Biochemist: The target is an mRNA interferase from Alphaproteobacteria.

Its sequence is: MTIPADRPHEPGDLILVDLDPVLGTEQRGKRPVLIISTLEMNTLTRRIIICPVTRNRDPWPTKVFLPEGLGADGAVLADQVRSIDRRARILRSLGTVPDPILAEVRAKVAALIGLQFDSETEESSAP

The starting minibinder is: SPTKREVMSEIVVELYVFIRDSDDDGDEEELPRLRRIMKRRARRHGLSESVVDEMERLARRILAQ

Co-folded model of the target and the binder:
């Protein structure tokens, strides 16, 4: 039997996807990716927003390292965020990252595009 | 429960990435759907629907840089 047909649609899910060759990316072919788009986008449109995972552990400011024991090993590449069609490319689920990892990836993506809502505020600091 | 600022951040990031990566004809039909979804999300969190239009203008301004 094949992997279950039900595809992960939640932010924080790790999935194995078959990415097109992309000029200038470090990664092509089958790659783990982290879903960062909201449940509403994931369920009500045909697109999801993902960040790829690399096994390269060299430290870099736009990487978010994954804890041990997840279905993918390495670091999330926040600087390689992209949208993909969720129906054409998902090969299987690899589990879910802890909420703090998802929050960090989302924050780095926002910072990289120039959004500054969370960088200076005291009010958004919840214990 | 996300703050209003976090909701706005999610909206602009999703619009930015979607618009940047939309080069297929089918994606023109998906953008109006995404706008409607984001307007409903804005309302649920106490934001005016016009915030979504503002966030789209912001996303497009960033893309134009």
């Amino acid at each position: 039997m094949t992997i279950p047909a039900d595809r992960p649609h939640e932010p924080g899910d790790l999935i194995l996807v078959d990415l097109d060759p992309v000029l200038g990316t470090e990664q092509r072919g089958k790659r783990p990716v982290l879903i960062i788009s909201t449940l509403e986008m994931n369920t009500l449109t045909r697109r999801i927003i993902i960040c790829p995972v690399t096994r390269n552990r060299d430290p870099w400011p736009t990487k978010v390292f994954l804890p041990e024991g997840l279905g993918a090993d390495g670091a999330v590449l926040a600087d390689q965020v992209r949208s993909i069609d969720r129906r054409a490319r998902i090969l299987r689920s690899l589990g879910t990252v802890p909420d703090p990892i998802l929050a960090e990836v989302r924050a780095k993506v926002a910072a990289l595009i120039g959004l500054q809502f969370d960088s200076e505020t005291e009010e958004s600091s919840a214990p | 429960s996300p703050t209003k600022r976090e909701v706005m951040s999610e909206i602009v990031v999703e619009l930015y990435v979607f618009i940047r990566d939309s080069d297929d004809d089918g994606d023109e039909e998906e953008l109006p759907r995404l706008r409607r979804i984001m307007k409903r999300r804005a309302r649920r969190h106490g934001l005016s629907e016009s915030v979504v239009d503002e966030m789209e203008r912001l996303a497009r301004r960033i893309l134009a840089q």

All structures and binding effects discussed here are predicted by computation, not measured in a laboratory.

What does I37H do in the binder?

Structural biologist: I37, in the binder's second helix, rests against target E40 and L44. Histidine there is predicted to impair binding. It reaches the same two residues, so the contacts explain little, though a polar ring may suit L44 less well than isoleucine does.

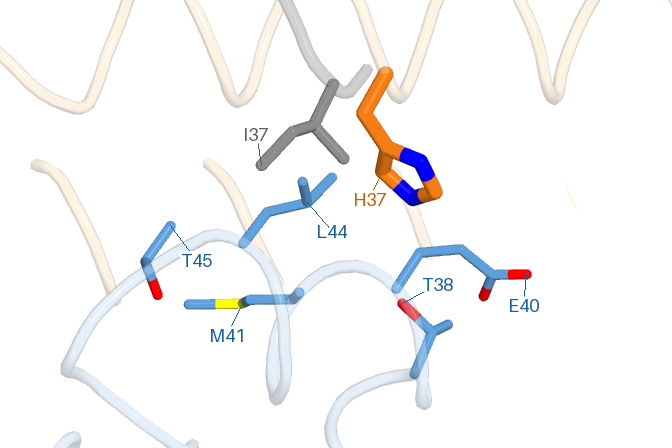
Binder edit I37H is shown with the old side chain in gray, the new one in orange, and target E40, M41 and L44 among the residues in blue. The close-ups each come from a single predicted structure, whose polar contacts are dashed; the text counts only contacts that most of the models share.

Biochemist: What about R20Y/I62Y?

Structural biologist: Binder R20, in the first helix, hydrogen-bonds to the backbone of target V81, while I62, in the third, grazes target I113. The pair gives a large predicted loss, with no reliable placement of the binder. Losing arginine's hydrogen bond may contribute, but either tyrosine could be responsible.

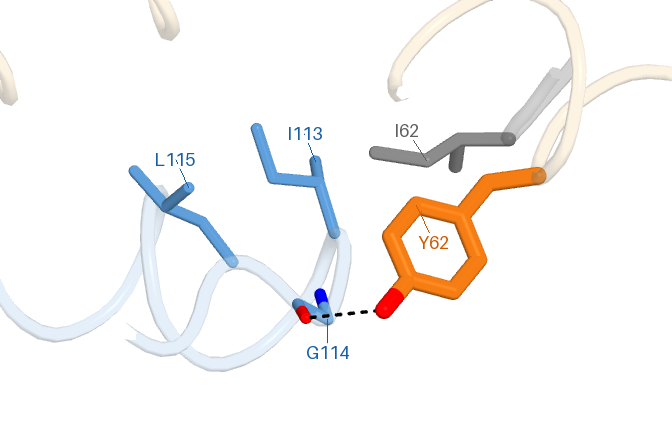
Binder edit I62Y appears beside target I113, G114 and L115.

Biochemist: And L34Y/I62F?

Structural biologist: Binder L34 lies against target M41, and I62 again starts at the edge of target I113. Predicted binding is essentially unchanged. Y34 adds target T45 and F62 covers target I113, G114 and L115, but binder E30 loses its hydrogen bond to target R46. These changes may cancel, and neither edit is kept.

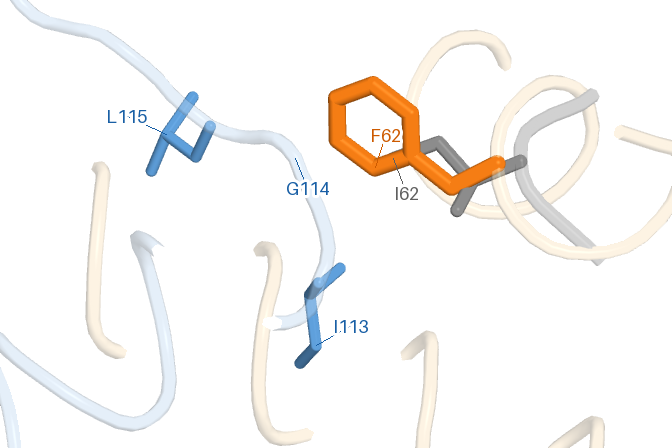
Target I113, G114 and L115 are drawn around binder edit I62F.

Biochemist: How does E14L/I37N fare?

Structural biologist: Binder E14 nestles among target S37, T38, M41 and I49, hydrogen-bonding to the backbone and side chain of T38. I37 meets target E40 and L44. This variant is predicted to diminish binding sharply. L14 keeps most neighbors but cannot form those hydrogen bonds, while N37 retains both contacts. The lost bonds are a plausible cause, although a polar residue at 37 may also cost something.

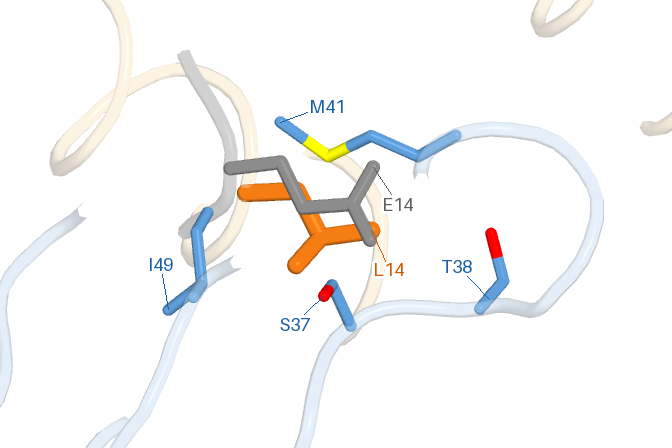
Binder edit E14L is shown among target S37, T38, M41 and I49.

Biochemist: What happens with V13I?

Structural biologist: Binder V13 sits on V109 and A110 in a target helix. The edit brings a predicted gain, so this variant replaces the start as the parent sequence. Isoleucine touches the same residues, and its extra carbon probably fills this hydrophobic spot better. Elsewhere, binder R5 gains a salt bridge to target E122.

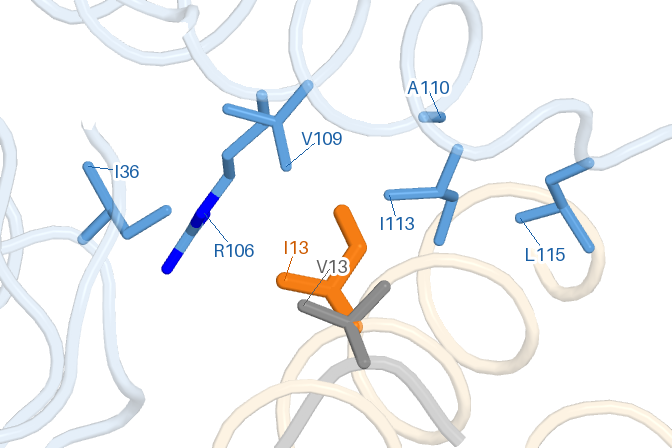
Binder edit V13I is shown with target R106, V109, A110 and I113.

Biochemist: And F18E on that parent sequence?

Structural biologist: Binder F18 leans on target R47. Replacing it gives a predicted loss, even though E18 forms a salt bridge with R47 and a hydrogen bond with target S83. Binder D21 loses its own bond to the S83 side chain, so glutamate may merely compete with a neighbor while sacrificing a favorable pairing of ring and arginine.

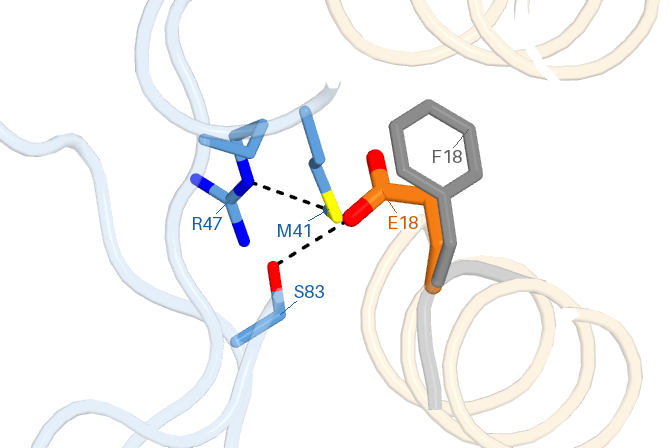
Binder edit F18E appears with target M41, R47 and S83.

Biochemist: What about S9I/E14Q?

Structural biologist: Binder S9 only skims target A110, L115 and F117, and E14 holds target T38 through hydrogen bonds. Together the edits are predicted to boost binding, and both enter the parent sequence. I9 settles against target R106 and A110, while Q14 preserves the bonds to T38. Added hydrophobic contact could help, as could burying a neutral amide instead of a charge, but their shares cannot be separated.

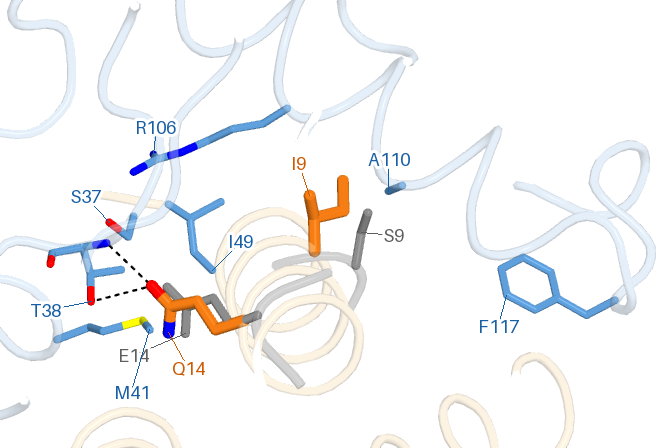
Binder edits S9I/E14Q are shown with target T38, M41, I49, R106 and A110.

Biochemist: What does E30Q do?

Structural biologist: Binder E30 lies along target R46, making a salt bridge and a hydrogen bond to its backbone. The predicted effect is neutral, and the parent sequence keeps glutamate. Q30 retains everything but the salt bridge, suggesting that the charge pairing adds little.

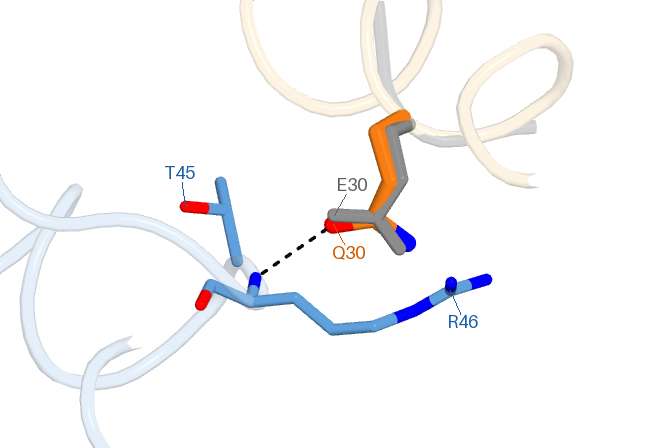
Binder edit E30Q is drawn beside target T45 and R46.

Biochemist: And R20I?

Structural biologist: Binder R20 donates a hydrogen bond to the backbone of target V81. Isoleucine is predicted to diminish binding. It makes no lasting contact with the target, presumably because it lacks both arginine's reach and its hydrogen-bond donors.

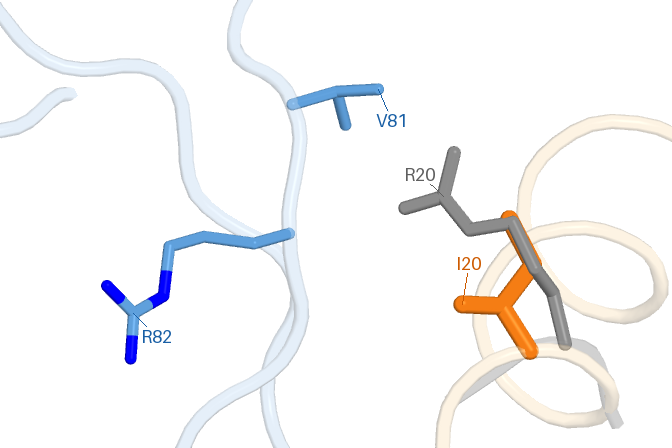
Binder edit R20I appears with target V81 and R82.

Biochemist: How about V12Y/E30Q?

Structural biologist: Binder V12 brushes target A110 and I113, and E30 pairs with target R46. The predicted loss is large, and the binder's position becomes uncertain. Since E30Q alone makes little difference, V12Y is the likely cause, perhaps because the ring has too little room.

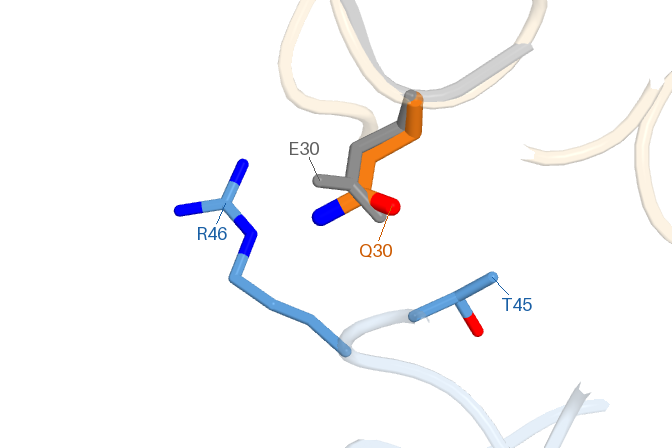
Binder edit E30Q is shown near target T45 and R46, with the variant overlaid on the earlier design's pose.

Biochemist: What follows from R41I?

Structural biologist: Binder R41 touches target T38 and forms a salt bridge with target E40. The edit is predicted to impair binding severely. I41 contacts target E40, M41 and L44, but the binder shifts, and its I9 leaves target R106 and A110. The salt bridge may help keep the whole interface aligned.

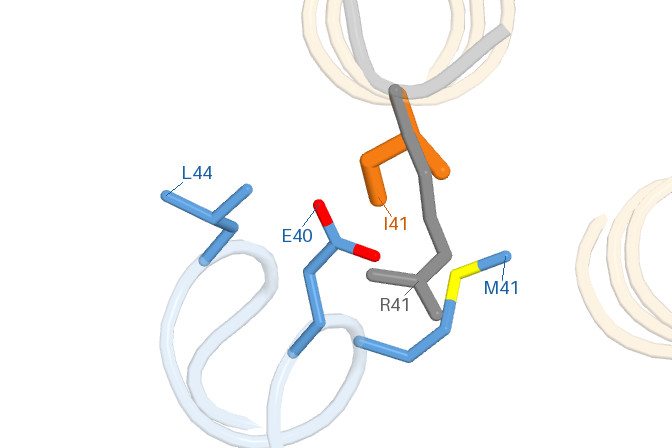
Binder edit R41I is shown with target E40, M41 and L44, with the old binder overlaid on the new pose.

Biochemist: And D21P?

Structural biologist: Binder D21 hydrogen-bonds to the backbone and side chain of target S83. Here there is a predicted loss. Proline finds no stable partner on the target, and the binder moves. The missing bonds probably matter, and proline may also distort the end of the first helix.

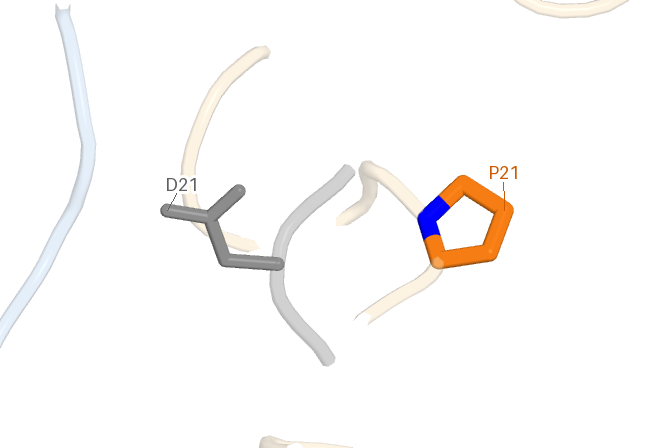
Binder edit D21P is shown with the old binder overlaid on the new pose and no target residue near enough to draw.

Biochemist: What about V17L/R20M?

Structural biologist: Binder V17 fits among target I49, V81, R82 and S83, beside the bond from R20 to target V81. Predicted binding falls steeply, leaving no dependable arrangement to inspect. Leucine may crowd valine's niche, and methionine cannot replace arginine's hydrogen bond, but neither effect is isolated.

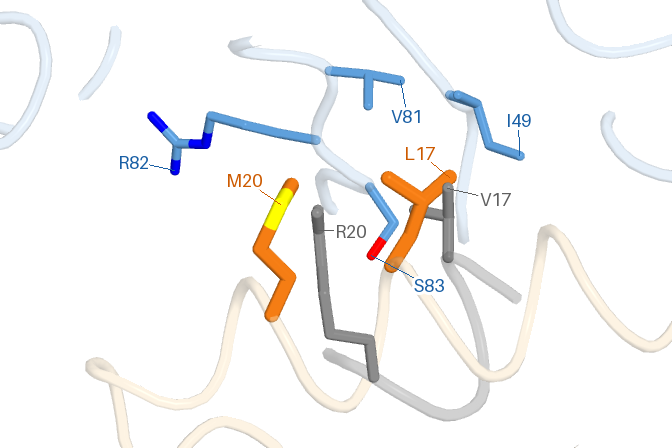
Binder edits V17L/R20M appear with target I49, V81, R82 and S83.

Biochemist: How does I37M/R41Y compare?

Structural biologist: Binder I37 contacts target E40 and L44, while R41 touches target T38 and pairs with E40. This is a large predicted loss. M37 keeps only L44, Y41 lies against target E40 and M41, and the binder slips, pulling its I13 off target R106 and A110. As with R41I, the missing salt bridge is a reasonable suspect, though I37M may contribute.

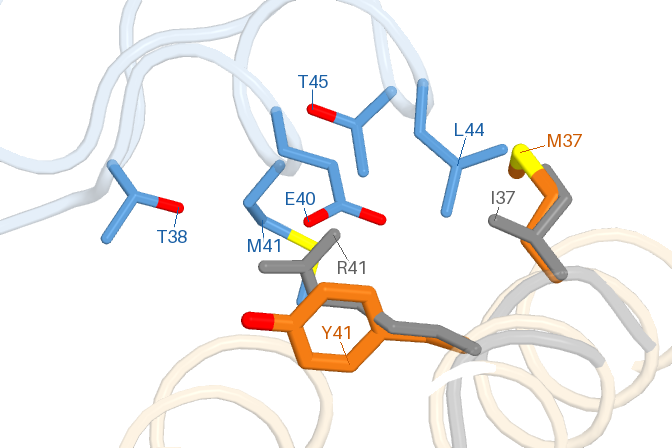
Binder edits I37M/R41Y are shown with target T38, E40, M41 and L44, with the old binder overlaid on the new pose.

Biochemist: What does L58W do?

Structural biologist: Binder L58, in the third helix, touches target F117. Predicted binding stays about level, so leucine remains. Tryptophan reaches target I113, G114 and L115, while binder R5, M8 and I9 take up F117. The contacts seem to be redistributed without net benefit.

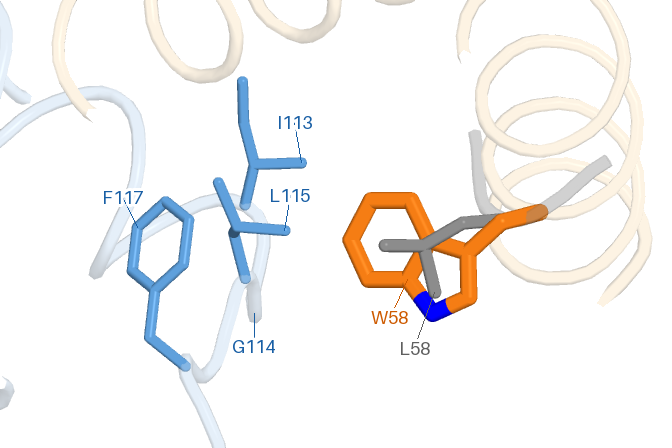
Binder edit L58W is drawn with target I113, G114, L115 and F117.

Biochemist: And R41P?

Structural biologist: This removes the binder arginine that meets target T38 and E40. It is predicted to diminish binding greatly, and no trustworthy docking emerges. Proline cannot make the salt bridge and probably disrupts the second helix too.

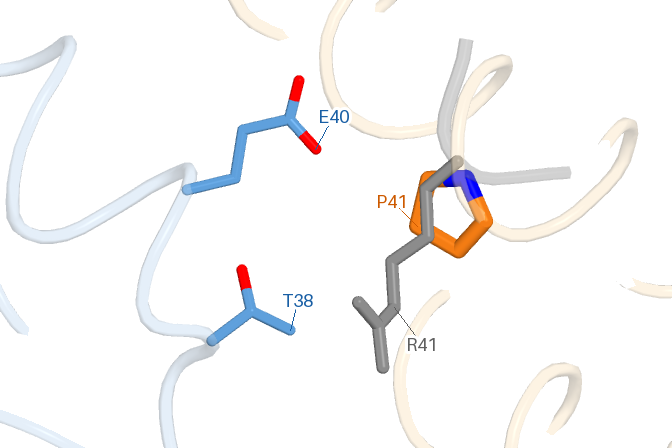
Binder edit R41P appears beside target T38 and E40.

Biochemist: What about I13D/L34W?

Structural biologist: Binder I13 is surrounded by target I49, R106, V109, A110 and I113, and L34 rests on target M41. The variant shows a heavy predicted loss, with a complex too uncertain to assign contacts. Burying aspartate in a mostly hydrophobic patch is probably costly, and tryptophan's bulk may add to that.

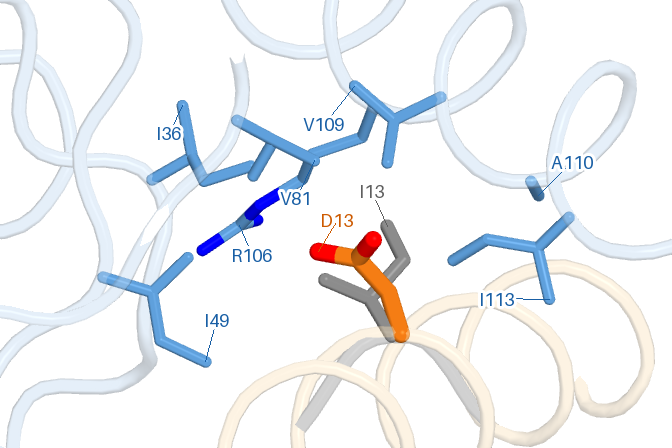
Binder edit I13D is shown among target I49, R106, V109, A110 and I113, with the variant overlaid on the earlier design's pose.

Biochemist: Which variant ranks highest overall?

Structural biologist: The one carrying S9I/V13I/E14Q. These edits are predicted to improve binding greatly over the start, and the interface is modelled with confidence.

Its sequence is: SPTKREVMIEIVIQLYVFIRDSDDDGDEEELPRLRRIMKRRARRHGLSESVVDEMERLARRILAQ

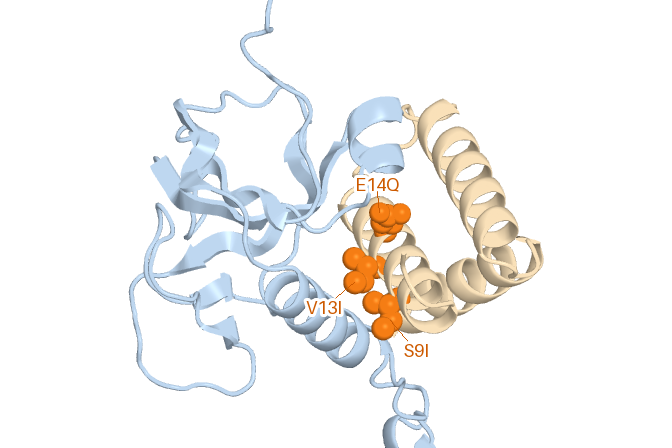
The whole final complex has the target in pale blue, the binder in pale orange, and side chains that differ from the start as orange spheres.

Biochemist: So what does this target want from a binder?

Structural biologist: The predictions favor a first helix with aliphatic side chains: isoleucine at 13 against target V109, A110 and I113, probably isoleucine at 9 by target R106 and A110, and valine at 17 by target I49 and V81. Phenylalanine at 18 suits target R47 better than glutamate does.

Polar anchors surround that core. Binder Q14 bonds to target T38, R20 to the backbone of target V81, and D21 to target S83. On the second helix, the predictions favor isoleucine at 37 against target L44 and, especially, arginine at 41 opposite target E40.

The charge at binder position 30 appears dispensable, and larger rings at 34, 58 and 62 bring no predicted gain in these variants. The predictions argue against stripping the polar anchors or putting proline in the helices and, less directly, against a charge at 13 or extra bulk at 12 and 17.